A tyrosine on one of the target's strands marks this site, with a cluster of hydrophobic side chains and several charged residues nearby. The target is a ChrR cupin-like domain-containing protein from Laceyella, possibly just one domain of it, and the binder is a 124-residue nanobody.

Target sequence: MNRIYLIRRNERDYIQVGSGVSMSYLRKEADEYSLVLKMEPGSRFPMHGHHGGEQIYVVNGRVKIGQFELNEGDYFFTPFNHTQTLETEEGCNLLVCSAKKVDSAHHFSQAETTA

Starting nanobody: QVQLVESGGGLVQAGGSLTLSCVASGRTGDISVIGWFRQAPGKEREFVAAILDVFGATNYADSVKGRFTISRDDAKNTVYLQMNSLKPEETAVYYCAAIVRPKVHLREEDVDYWGQGTQVTVSS

Backbone model:
């Protein structure tokens, strides 16, 4: 949607994407997305990065991503085609945003492989 | 703008199987959720199955759980509905449907694009 909009926390529409893991879109446009990933205590989620990679921000709670422990306010970036397991003991809410599919200023061949 | 074209419908005996295809074209990157509805003669259109663009989560109408499987091939921009153990009451026109707004449930009132439909006939 190409307009200003607001989504209140309590108005989000969630769908389960794994055991104890649900998501709600905040934005979805032209292969780009922003979403909230809600993880219940003790849950885990294997996340496979597509597009230009994934930006992950810990809104609240704690999450382990691979070997890294993240706390509220931490930011994590994973590049394209990288798989990692998210795990949480106490639960968390994550903001997950796609990274733009970019042909970096020094790399021309990537544009030929995008669908 | 998105176009949806269904194929794979036909005549099948009760207990048989059939695979439907929906090829999406145009601005397919805008699709948040895509799936299938069906409409039997004289009945309202009803939800069958949906698949979410991100993470590939699926959901099904209770009447088809365990017998139907929705899947997709991103390289071909194609969504499939594998229908097993088909029953005569599943005779209907099957429609591919897509939403291009940030939705997680495929609700009929939210559908932005429909395919033309493909007829499935299940004989007893």
């Amino acid at each position: 949607m190409n307009r200003i909009y607001l989504i209140r926390r309590n108005e989000r529409d969630y769908i389960q994407v794994g055991s104890g893991v649900s998501m709600s879109y905040l934005r979805k446009e032209a292969d780009e997305y922003s979403l909230v990933l809600k993880m219940e205590p003790g849950s885990r989620f294997p996340m496979h990065g597509h597009h230009g990679g994934e930006q992950i921000y810990v809104v609240n709670g704690r999450v382990k991503i691979g070997q890294f422990e993240l706390n509220e306010g931490d930011y994590f970036f994973t590049p394209f085609n990288h798989t990692q397991t998210l795990e949480t003991e106490e639960g968390c809410n994550l903001l997950v945003c796609s990274a733009k599919k970019v042909d970096s200023a020094h790399h021309f061949s990537q544009a030929e492989t995008t669908a | 703008q998105v176009q949806l074209v269904e194929s794979g419908g036909g005549l099948v005996q009760a207990g048989g199987s059939l695979t439907l295809s929906c090829v999406a074209s145009g601005r397919t990157g805008d699709i948040s959720v895509i799936g299938w509805f069906r409409q039997a003669p004289g009945k309202e259109r009803e939800f069958v199955a949906a698949i979410l663009d991100v993470f590939g989560a699926t959901n099904y109408a209770d009447s088809v759980k365990g017998r139907f499987t929705i899947s997709r091939d991103d390289a071909k921009n194609t969504v499939y509905l594998q229908m097993n153990s088909l029953k005569p009451e599943e005779t209907a026109v099957y429609y591919c449907a897509a939403i291009v707004r940030p939705k997680v449930h495929l609700r009929e009132e939210d559908v932005d694009y429909w395919g033309q439909g493909t007829q499935v006939t299940v004989s007893s």

Every structure and every change in binding here is computed from modelled interfaces, and none is measured. Numbering is sequential along each chain and follows no antibody scheme.

At the start, the nanobody's CDR1 lies along target Lys28 and Ala30, CDR2 puts Phe55 into the hydrophobic cluster, and CDR3 covers target Asp13 to Ile15. All three loops meet the tyrosine, Tyr25. Each candidate carries mutations in the nanobody and is compared with the incumbent, the best design so far.

## Candidate 1: R101W

Arg101, in CDR3, makes no lasting contact with the target. R101W is predicted to be unfavorable for binding, and the starting design stays. The variant cannot be placed reliably on the target, so there are no contacts to explain the loss.

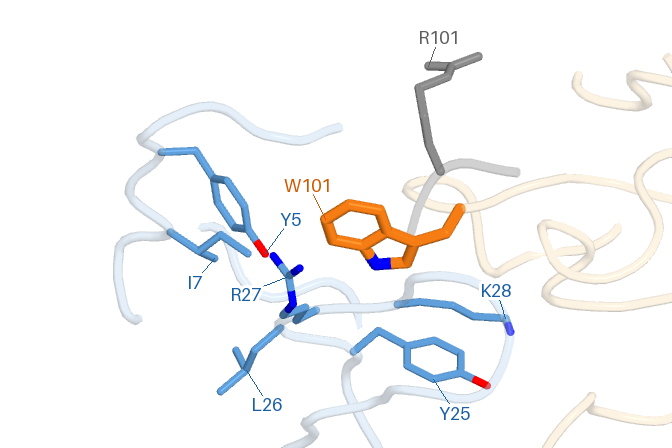
R101W near Tyr25, Arg27 and Lys28, with the old side chain gray, the new one orange and target residues blue. These views use one predicted model apiece and draw its polar contacts as dashes; the text counts only contacts that most of the models share.

## Candidate 2: L52E

Leu52, in CDR2, rests against target Met23. On the target, L52E is a probable improvement, and it becomes the incumbent. Glu52 keeps Met23 and also reaches Tyr25, with which it forms a hydrogen bond. Nearby, the binder's Ala57 trades target Val17 for Ile15, and Val104 gains Met23. Glutamate probably suits because its methylenes preserve the packing while its carboxylate can accept a bond from the tyrosine hydroxyl.

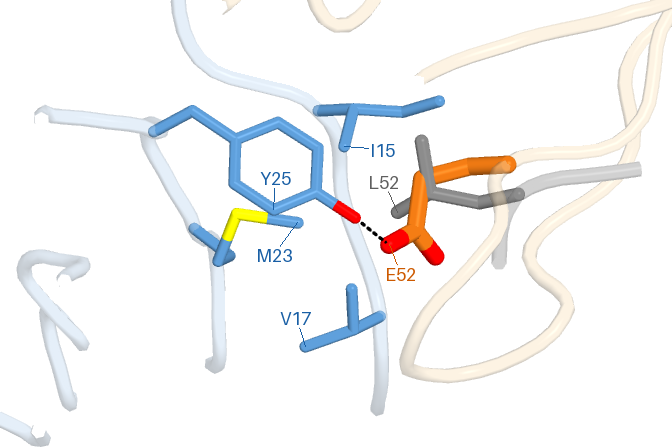
L52E with target Ile15, Val17, Met23 and Tyr25.

## Candidate 3: K103E

Lys103, in CDR3, only grazes target Tyr25. The modelled grip of the K103E variant neither tightens nor loosens, so it is not kept. Glu103 sits near the like charge of target Asp13, a cost perhaps offset by new contacts elsewhere, such as the binder's Phe55 reaching Leu37.

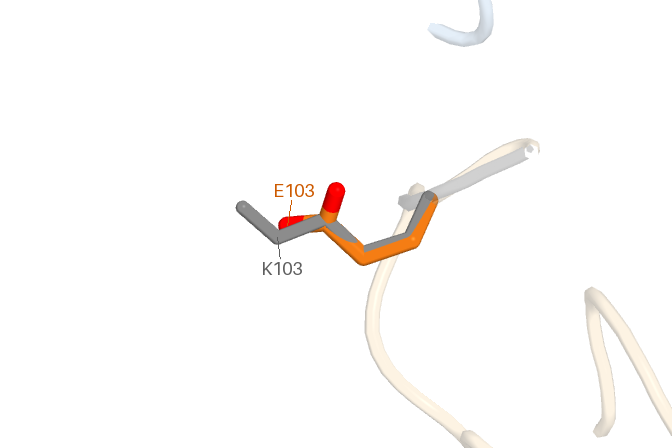
K103E, with no target residue close enough to draw.

## Candidate 4: S32R+D53V+F55Y

Ser32, in CDR1, touches target Tyr25 and Lys28. In CDR2, Asp53 forms a salt bridge with Lys28, and Phe55 sits among target Val17, Met23, Leu35 and Phe45. If S32R+D53V+F55Y is made, binding is predicted to be far poorer, and the incumbent stands. No dependable complex emerges. Removing the salt bridge while bringing a positive charge near Lys28 is a plausible cause, but the mutations cannot be judged separately.

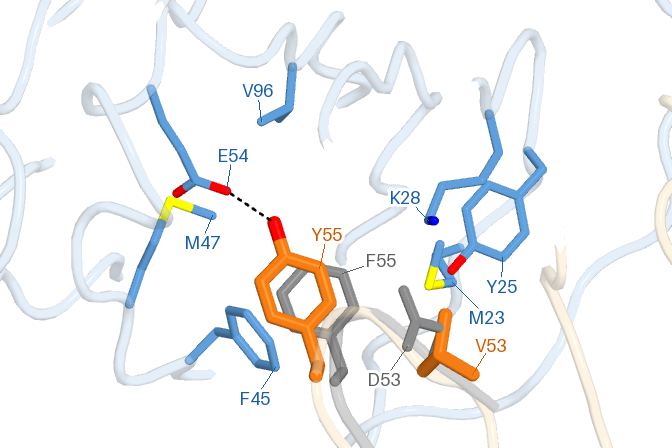
F55Y and D53V with target Met23, Tyr25, Lys28 and Phe45.

## Candidate 5: A57P

Ala57, in CDR2, lies against target Ile15. A57P is computed to be strongly unfavorable and is dropped. Pro57 touches both Ile15 and Val17, while the binder's Val104 loses Met23. That hardly accounts for so large a loss; proline's rigid backbone may strain the loop.

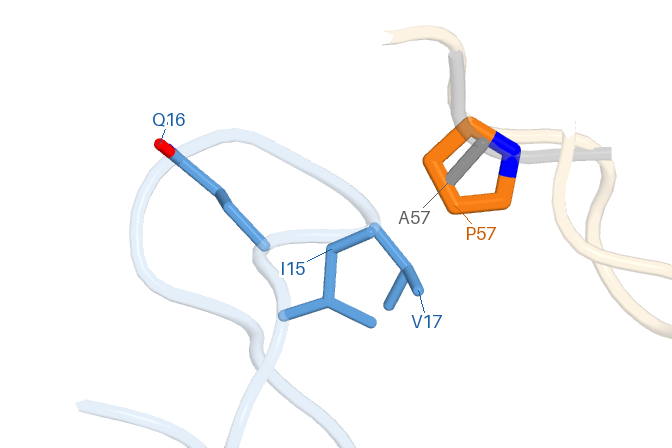
A57P beside target Ile15, Gln16 and Val17.

## Candidate 6: G29V

Gly29, in CDR1, uses its backbone to hydrogen-bond with target Lys28 and the backbone of Ala30. G29V is a probable impairment of binding, and glycine stays. Val29 keeps the Lys28 bond but exchanges the Ala30 bond for a side-chain contact, and the binder's Ser32 and Pro102 lose target Lys28 and Leu26, respectively. A branched residue probably hinders the close backbone approach that glycine allows.

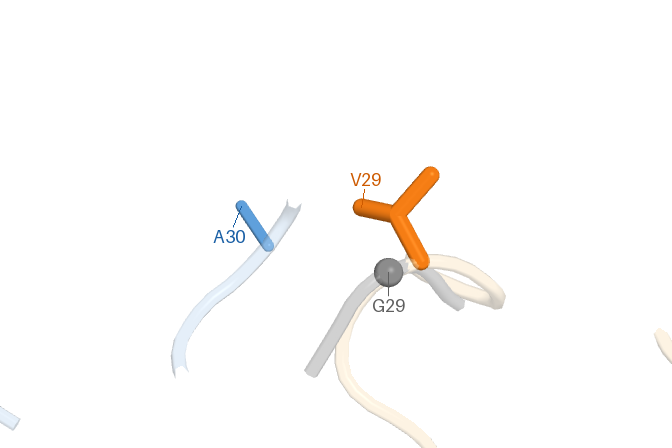
G29V next to target Ala30.

## Candidate 7: A57L

Ala57's contact with target Ile15 is again at stake. The predicted grip of the A57L variant loosens sharply, so alanine stays. The nanobody no longer finds a convincing position. Taken with the proline result, this suggests little room for anything larger against this strand.

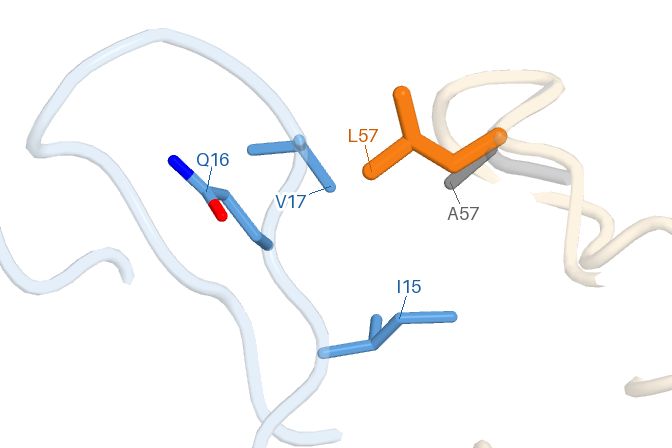
A57L laid onto the earlier design's pose, beside target Ile15, Gln16 and Val17.

## Candidate 8: E52K

Glu52 touches target Met23 and Tyr25 and hydrogen-bonds to the latter. With E52K, binding is expected to be much poorer, and the incumbent is unchanged. The binding mode becomes uncertain. Leucine and glutamate both hold a pose here, so lysine's positive charge or extra length is the likely trouble.

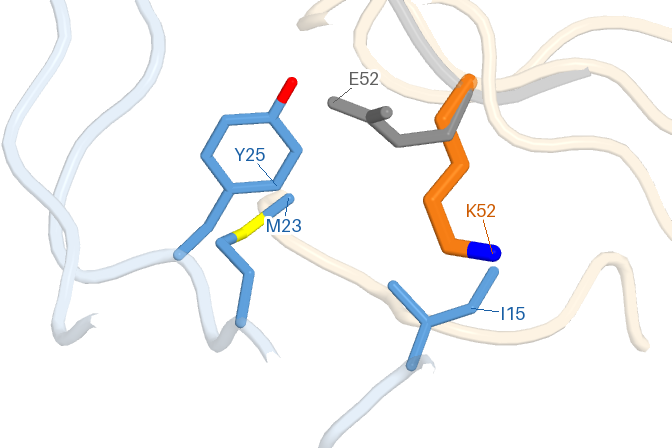
E52K laid onto the earlier design's pose, with target Ile15, Met23 and Tyr25.

## Candidate 9: V104E

Val104, in CDR3, nestles among target Asp13, Tyr14, Ile15, Met23 and Tyr25. V104E is predicted to be unfavorable and is set aside. The nanobody shifts, leaving Glu104 just brushing Tyr14. CDR2 gains hydrogen bonds to target His50 and His51 but loses its backbone bond to Tyr25 and its contact with Val17. A carboxylate is probably unwelcome in a largely nonpolar niche bordered by Asp13.

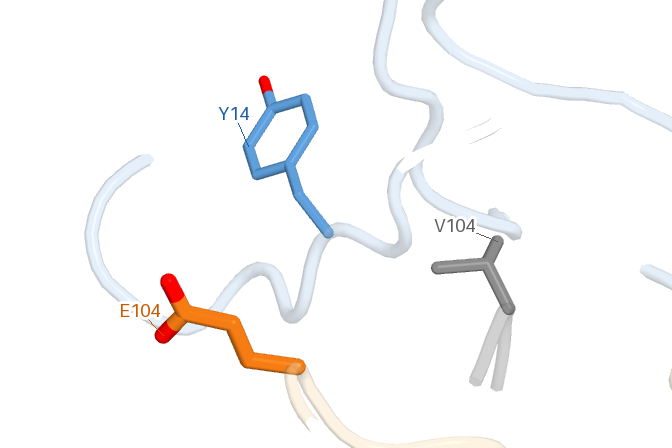
V104E near target Tyr14, with the old binder laid onto the new pose.

## Candidate 10: V104R

The same valine, in its niche between target Asp13 and Tyr25, now becomes arginine. V104R is a probable impairment of binding, and a large one, so valine stays. No reliable pose is found, even though arginine could in principle pair with Asp13. Since both charges fare badly, the niche seems to prefer a compact hydrophobe.

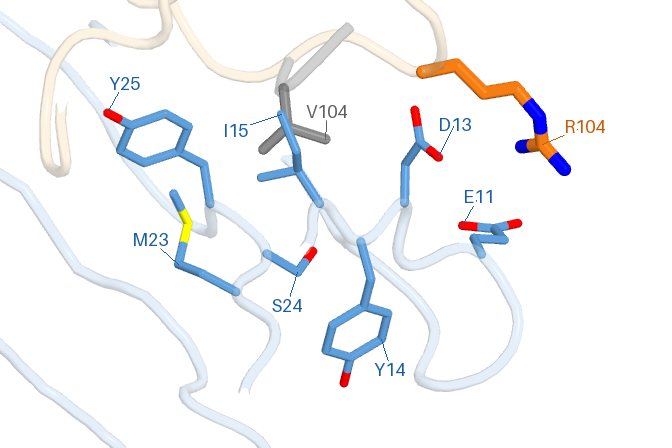
V104R laid onto the earlier design's pose, among target Asp13, Tyr14, Ile15, Met23 and Tyr25.

## Candidate 11: I31L+F55Y+R101W

Ile31, in CDR1, makes a backbone hydrogen bond to target Lys28, Phe55 occupies the hydrophobic cluster, and Arg101 has no steady partner. The modelled grip of the I31L+F55Y+R101W variant tightens, and it becomes the incumbent.

Leu31 keeps the backbone bond, and Tyr55 adds target Leu37 to the phenylalanine's contacts. Trp101 spreads across target Met1, Tyr5 and Tyr25 through Lys28, and hydrogen-bonds to the Lys28 backbone. The binder's Asp30 gives up its bond to target Ala30. The broad indole contact is a tempting explanation, but R101W alone did worse in the starting design, and F55Y was part of an earlier losing set. Context evidently matters, and the gain belongs to the combination.

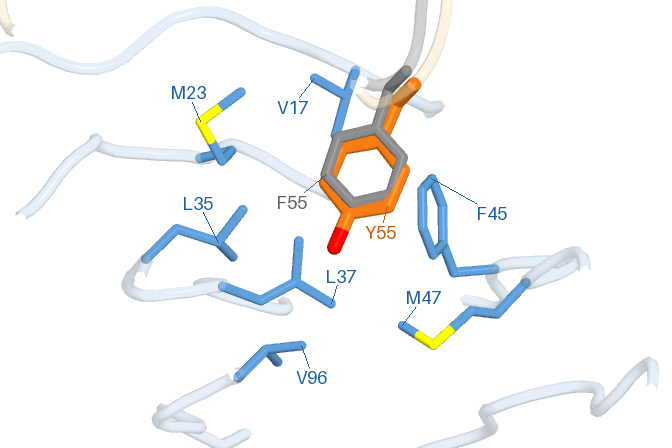
F55Y among target Val17, Met23, Leu35, Leu37 and Phe45.

## Candidate 12: L31I+S32G+D53E

Leu31 bonds through its backbone to target Lys28, Ser32 touches Tyr25, and Asp53 holds the salt bridge to Lys28. If L31I+S32G+D53E is made, binding is likely to be comparable, so the incumbent stays. Ile31 retains its bond and Gly32 gains a backbone bond to Tyr25, while Glu53 loses the salt bridge and only skims the target. Gain and loss may cancel.

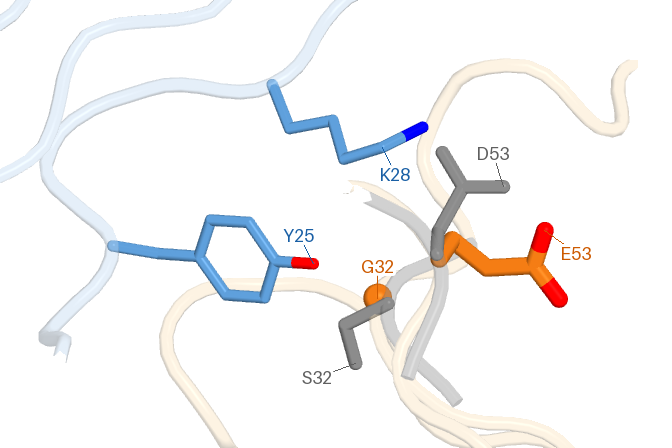
D53E and S32G with target Tyr25 and Lys28.

## Candidate 13: Y55I

Tyr55 contacts target Val17, Met23, Leu35, Leu37 and Phe45. Y55I is computed to be highly unfavorable and is not kept. Ile55 reaches neither leucine, and the binder's Trp101 and His105 lose their hydrogen bonds to the target backbone. Hydrophobicity alone seems insufficient without the reach of a ring.

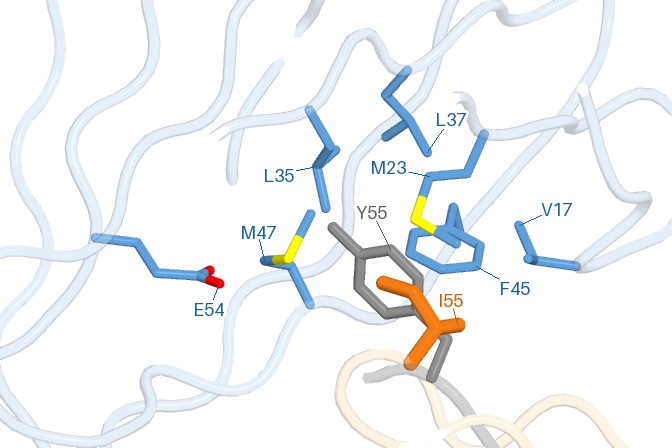
Y55I with target Val17, Met23, Leu35, Leu37 and Phe45.

## Candidate 14: Y55N

Here asparagine replaces Tyr55 in the same hydrophobic cluster. Y55N is a probable impairment of binding, again large, and tyrosine stays. Asn55 retains only target Val17 and Phe45, and the same CDR3 hydrogen bonds disappear. A short polar side chain presumably leaves the pocket underfilled, with effects that spread to the neighboring loop.

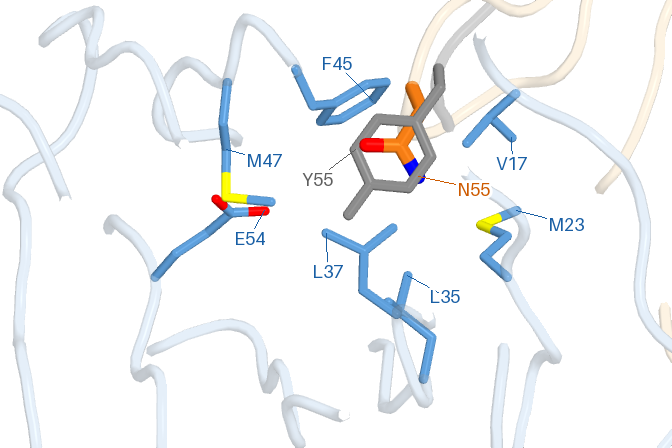
Y55N with target Val17, Met23, Leu35, Leu37 and Phe45.

## Candidate 15: L31H

Leu31 meets target Lys28 through a backbone hydrogen bond. The predicted grip of the L31H variant is neither tighter nor looser, and leucine stays. His31 makes the same bond, and the binder's Trp101 gains one to target Glu29. The side chain at 31 probably matters little because the main chain makes the contact.

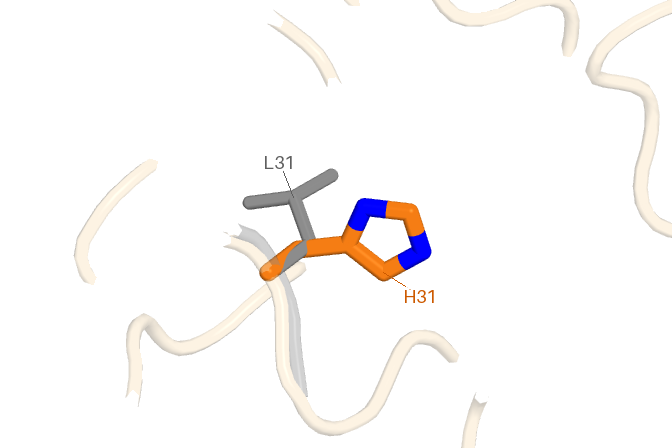
L31H, with no target residue near enough to be shown.

## Candidate 16: E52R+Y55R+A57D

Glu52 touches target Ile15 and Met23 and bonds to Tyr25, Tyr55 fills the hydrophobic cluster, and Ala57 touches Val17. With E52R+Y55R+A57D, binding is expected to be far poorer, and the set is discarded. The complex cannot be modelled with confidence. Each mutation puts a new charge against largely nonpolar surface, so any of them could be responsible.

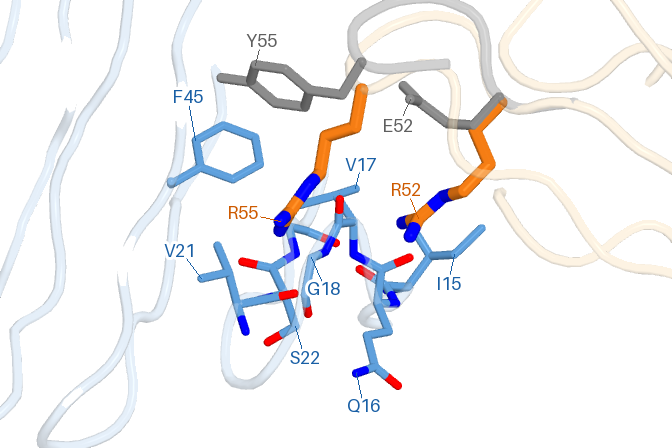
Y55R and E52R laid onto the earlier design's pose, near target Ile15, Val17, Met23 and Phe45.

## Candidate 17: S32D+V54A+Y55R

Ser32 touches target Tyr25, Val54 in CDR2 contacts Tyr25 and Tyr33, and Tyr55 sits in its pocket. S32D+V54A+Y55R is predicted to be very unfavorable, leaving the incumbent in place. Again no trustworthy pose appears. Burying arginine at 55 is a natural suspect, though that mutation is never tested alone.

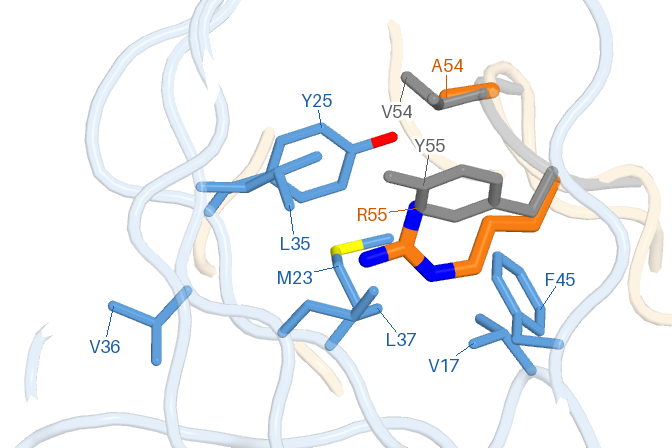
Y55R and V54A laid onto the earlier design's pose, with target Val17, Met23, Tyr25, Leu35 and Phe45.

## Candidate 18: V54T

Val54 lies against target Tyr25 and Tyr33. On the target, V54T is a probable improvement, and it becomes the incumbent. Thr54 keeps the Tyr33 contact and hydrogen-bonds to Tyr25. Threonine has nearly the shape of valine, so it probably adds a polar interaction with little disturbance to the fit.

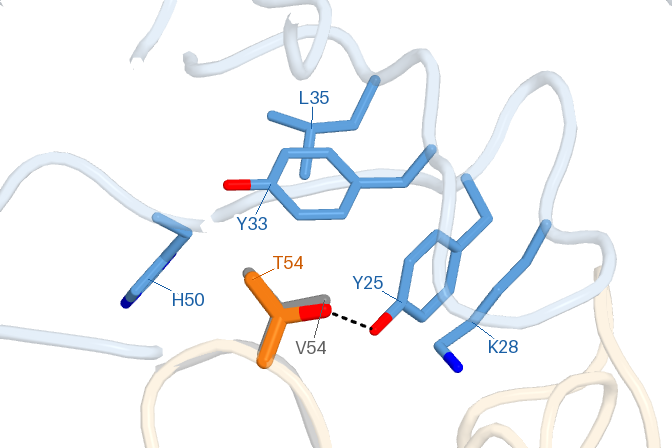
V54T with target Tyr25, Lys28, Tyr33, Leu35 and His50.

## Candidate 19: D30W

Asp30, in CDR1, makes only glancing contact with target Lys28, Glu29 and Ala30. The modelled grip of the D30W variant loosens, and aspartate stays. Trp30 leans on Ala30, and the binder's Tyr55 gains a hydrogen bond to target Glu54. However, Trp101 loses its bond to the target's Lys28 backbone, Ser32 loses Tyr25, and Val104 loses Tyr14. Bulk at this edge seems to unsettle more useful contacts.

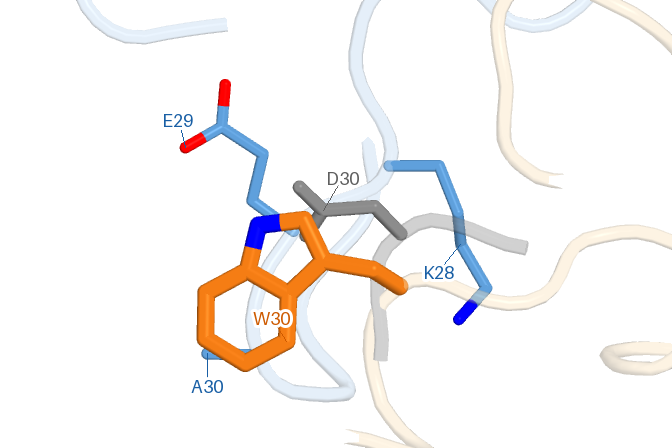
D30W beside target Lys28, Glu29 and Ala30.

## What the target wants

The best design is candidate 18, carrying I31L+L52E+V54T+F55Y+R101W. It is predicted to bind far better than the starting nanobody, with moderate confidence in the modelled interface.

Final nanobody: QVQLVESGGGLVQAGGSLTLSCVASGRTGDLSVIGWFRQAPGKEREFVAAIEDTYGATNYADSVKGRFTISRDDAKNTVYLQMNSLKPEETAVYYCAAIVWPKVHLREEDVDYWGQGTQVTVSS

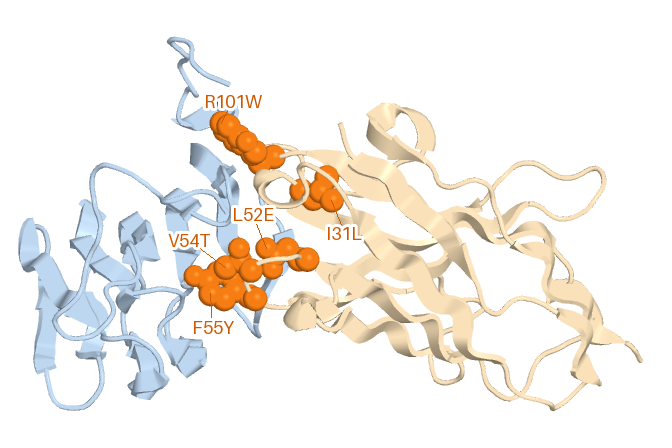
The whole final complex, with the target pale blue, the binder pale orange and the side chains that differ from the start as orange spheres.

The predictions favor an aromatic ring at binder position 55, filling the cluster of target Val17, Met23, Leu35 and Phase45's neighborhood, and a compact hydrophobe at 104 against target Tyr14, Ile15 and Tyr25. Around Tyr25 they favor side chains that both pack and hydrogen-bond, namely Glu52 and Thr54. Trp101 covers target Tyr25 through Lys28, but is favored only in the combination that introduced it. Target Lys28 is held by the CDR1 backbone and by a salt bridge from Asp53, while the binder's His105 bonds to target Asp13 and Tyr14.

Small residues are preferred at binder positions 29 and 57, whereas 31 and 103 tolerate the changes tried. The predictions argue against a nonaromatic residue at 55, either charge at 104, a positive charge at 52, proline or leucine at 57, and added bulk at 29 or 30.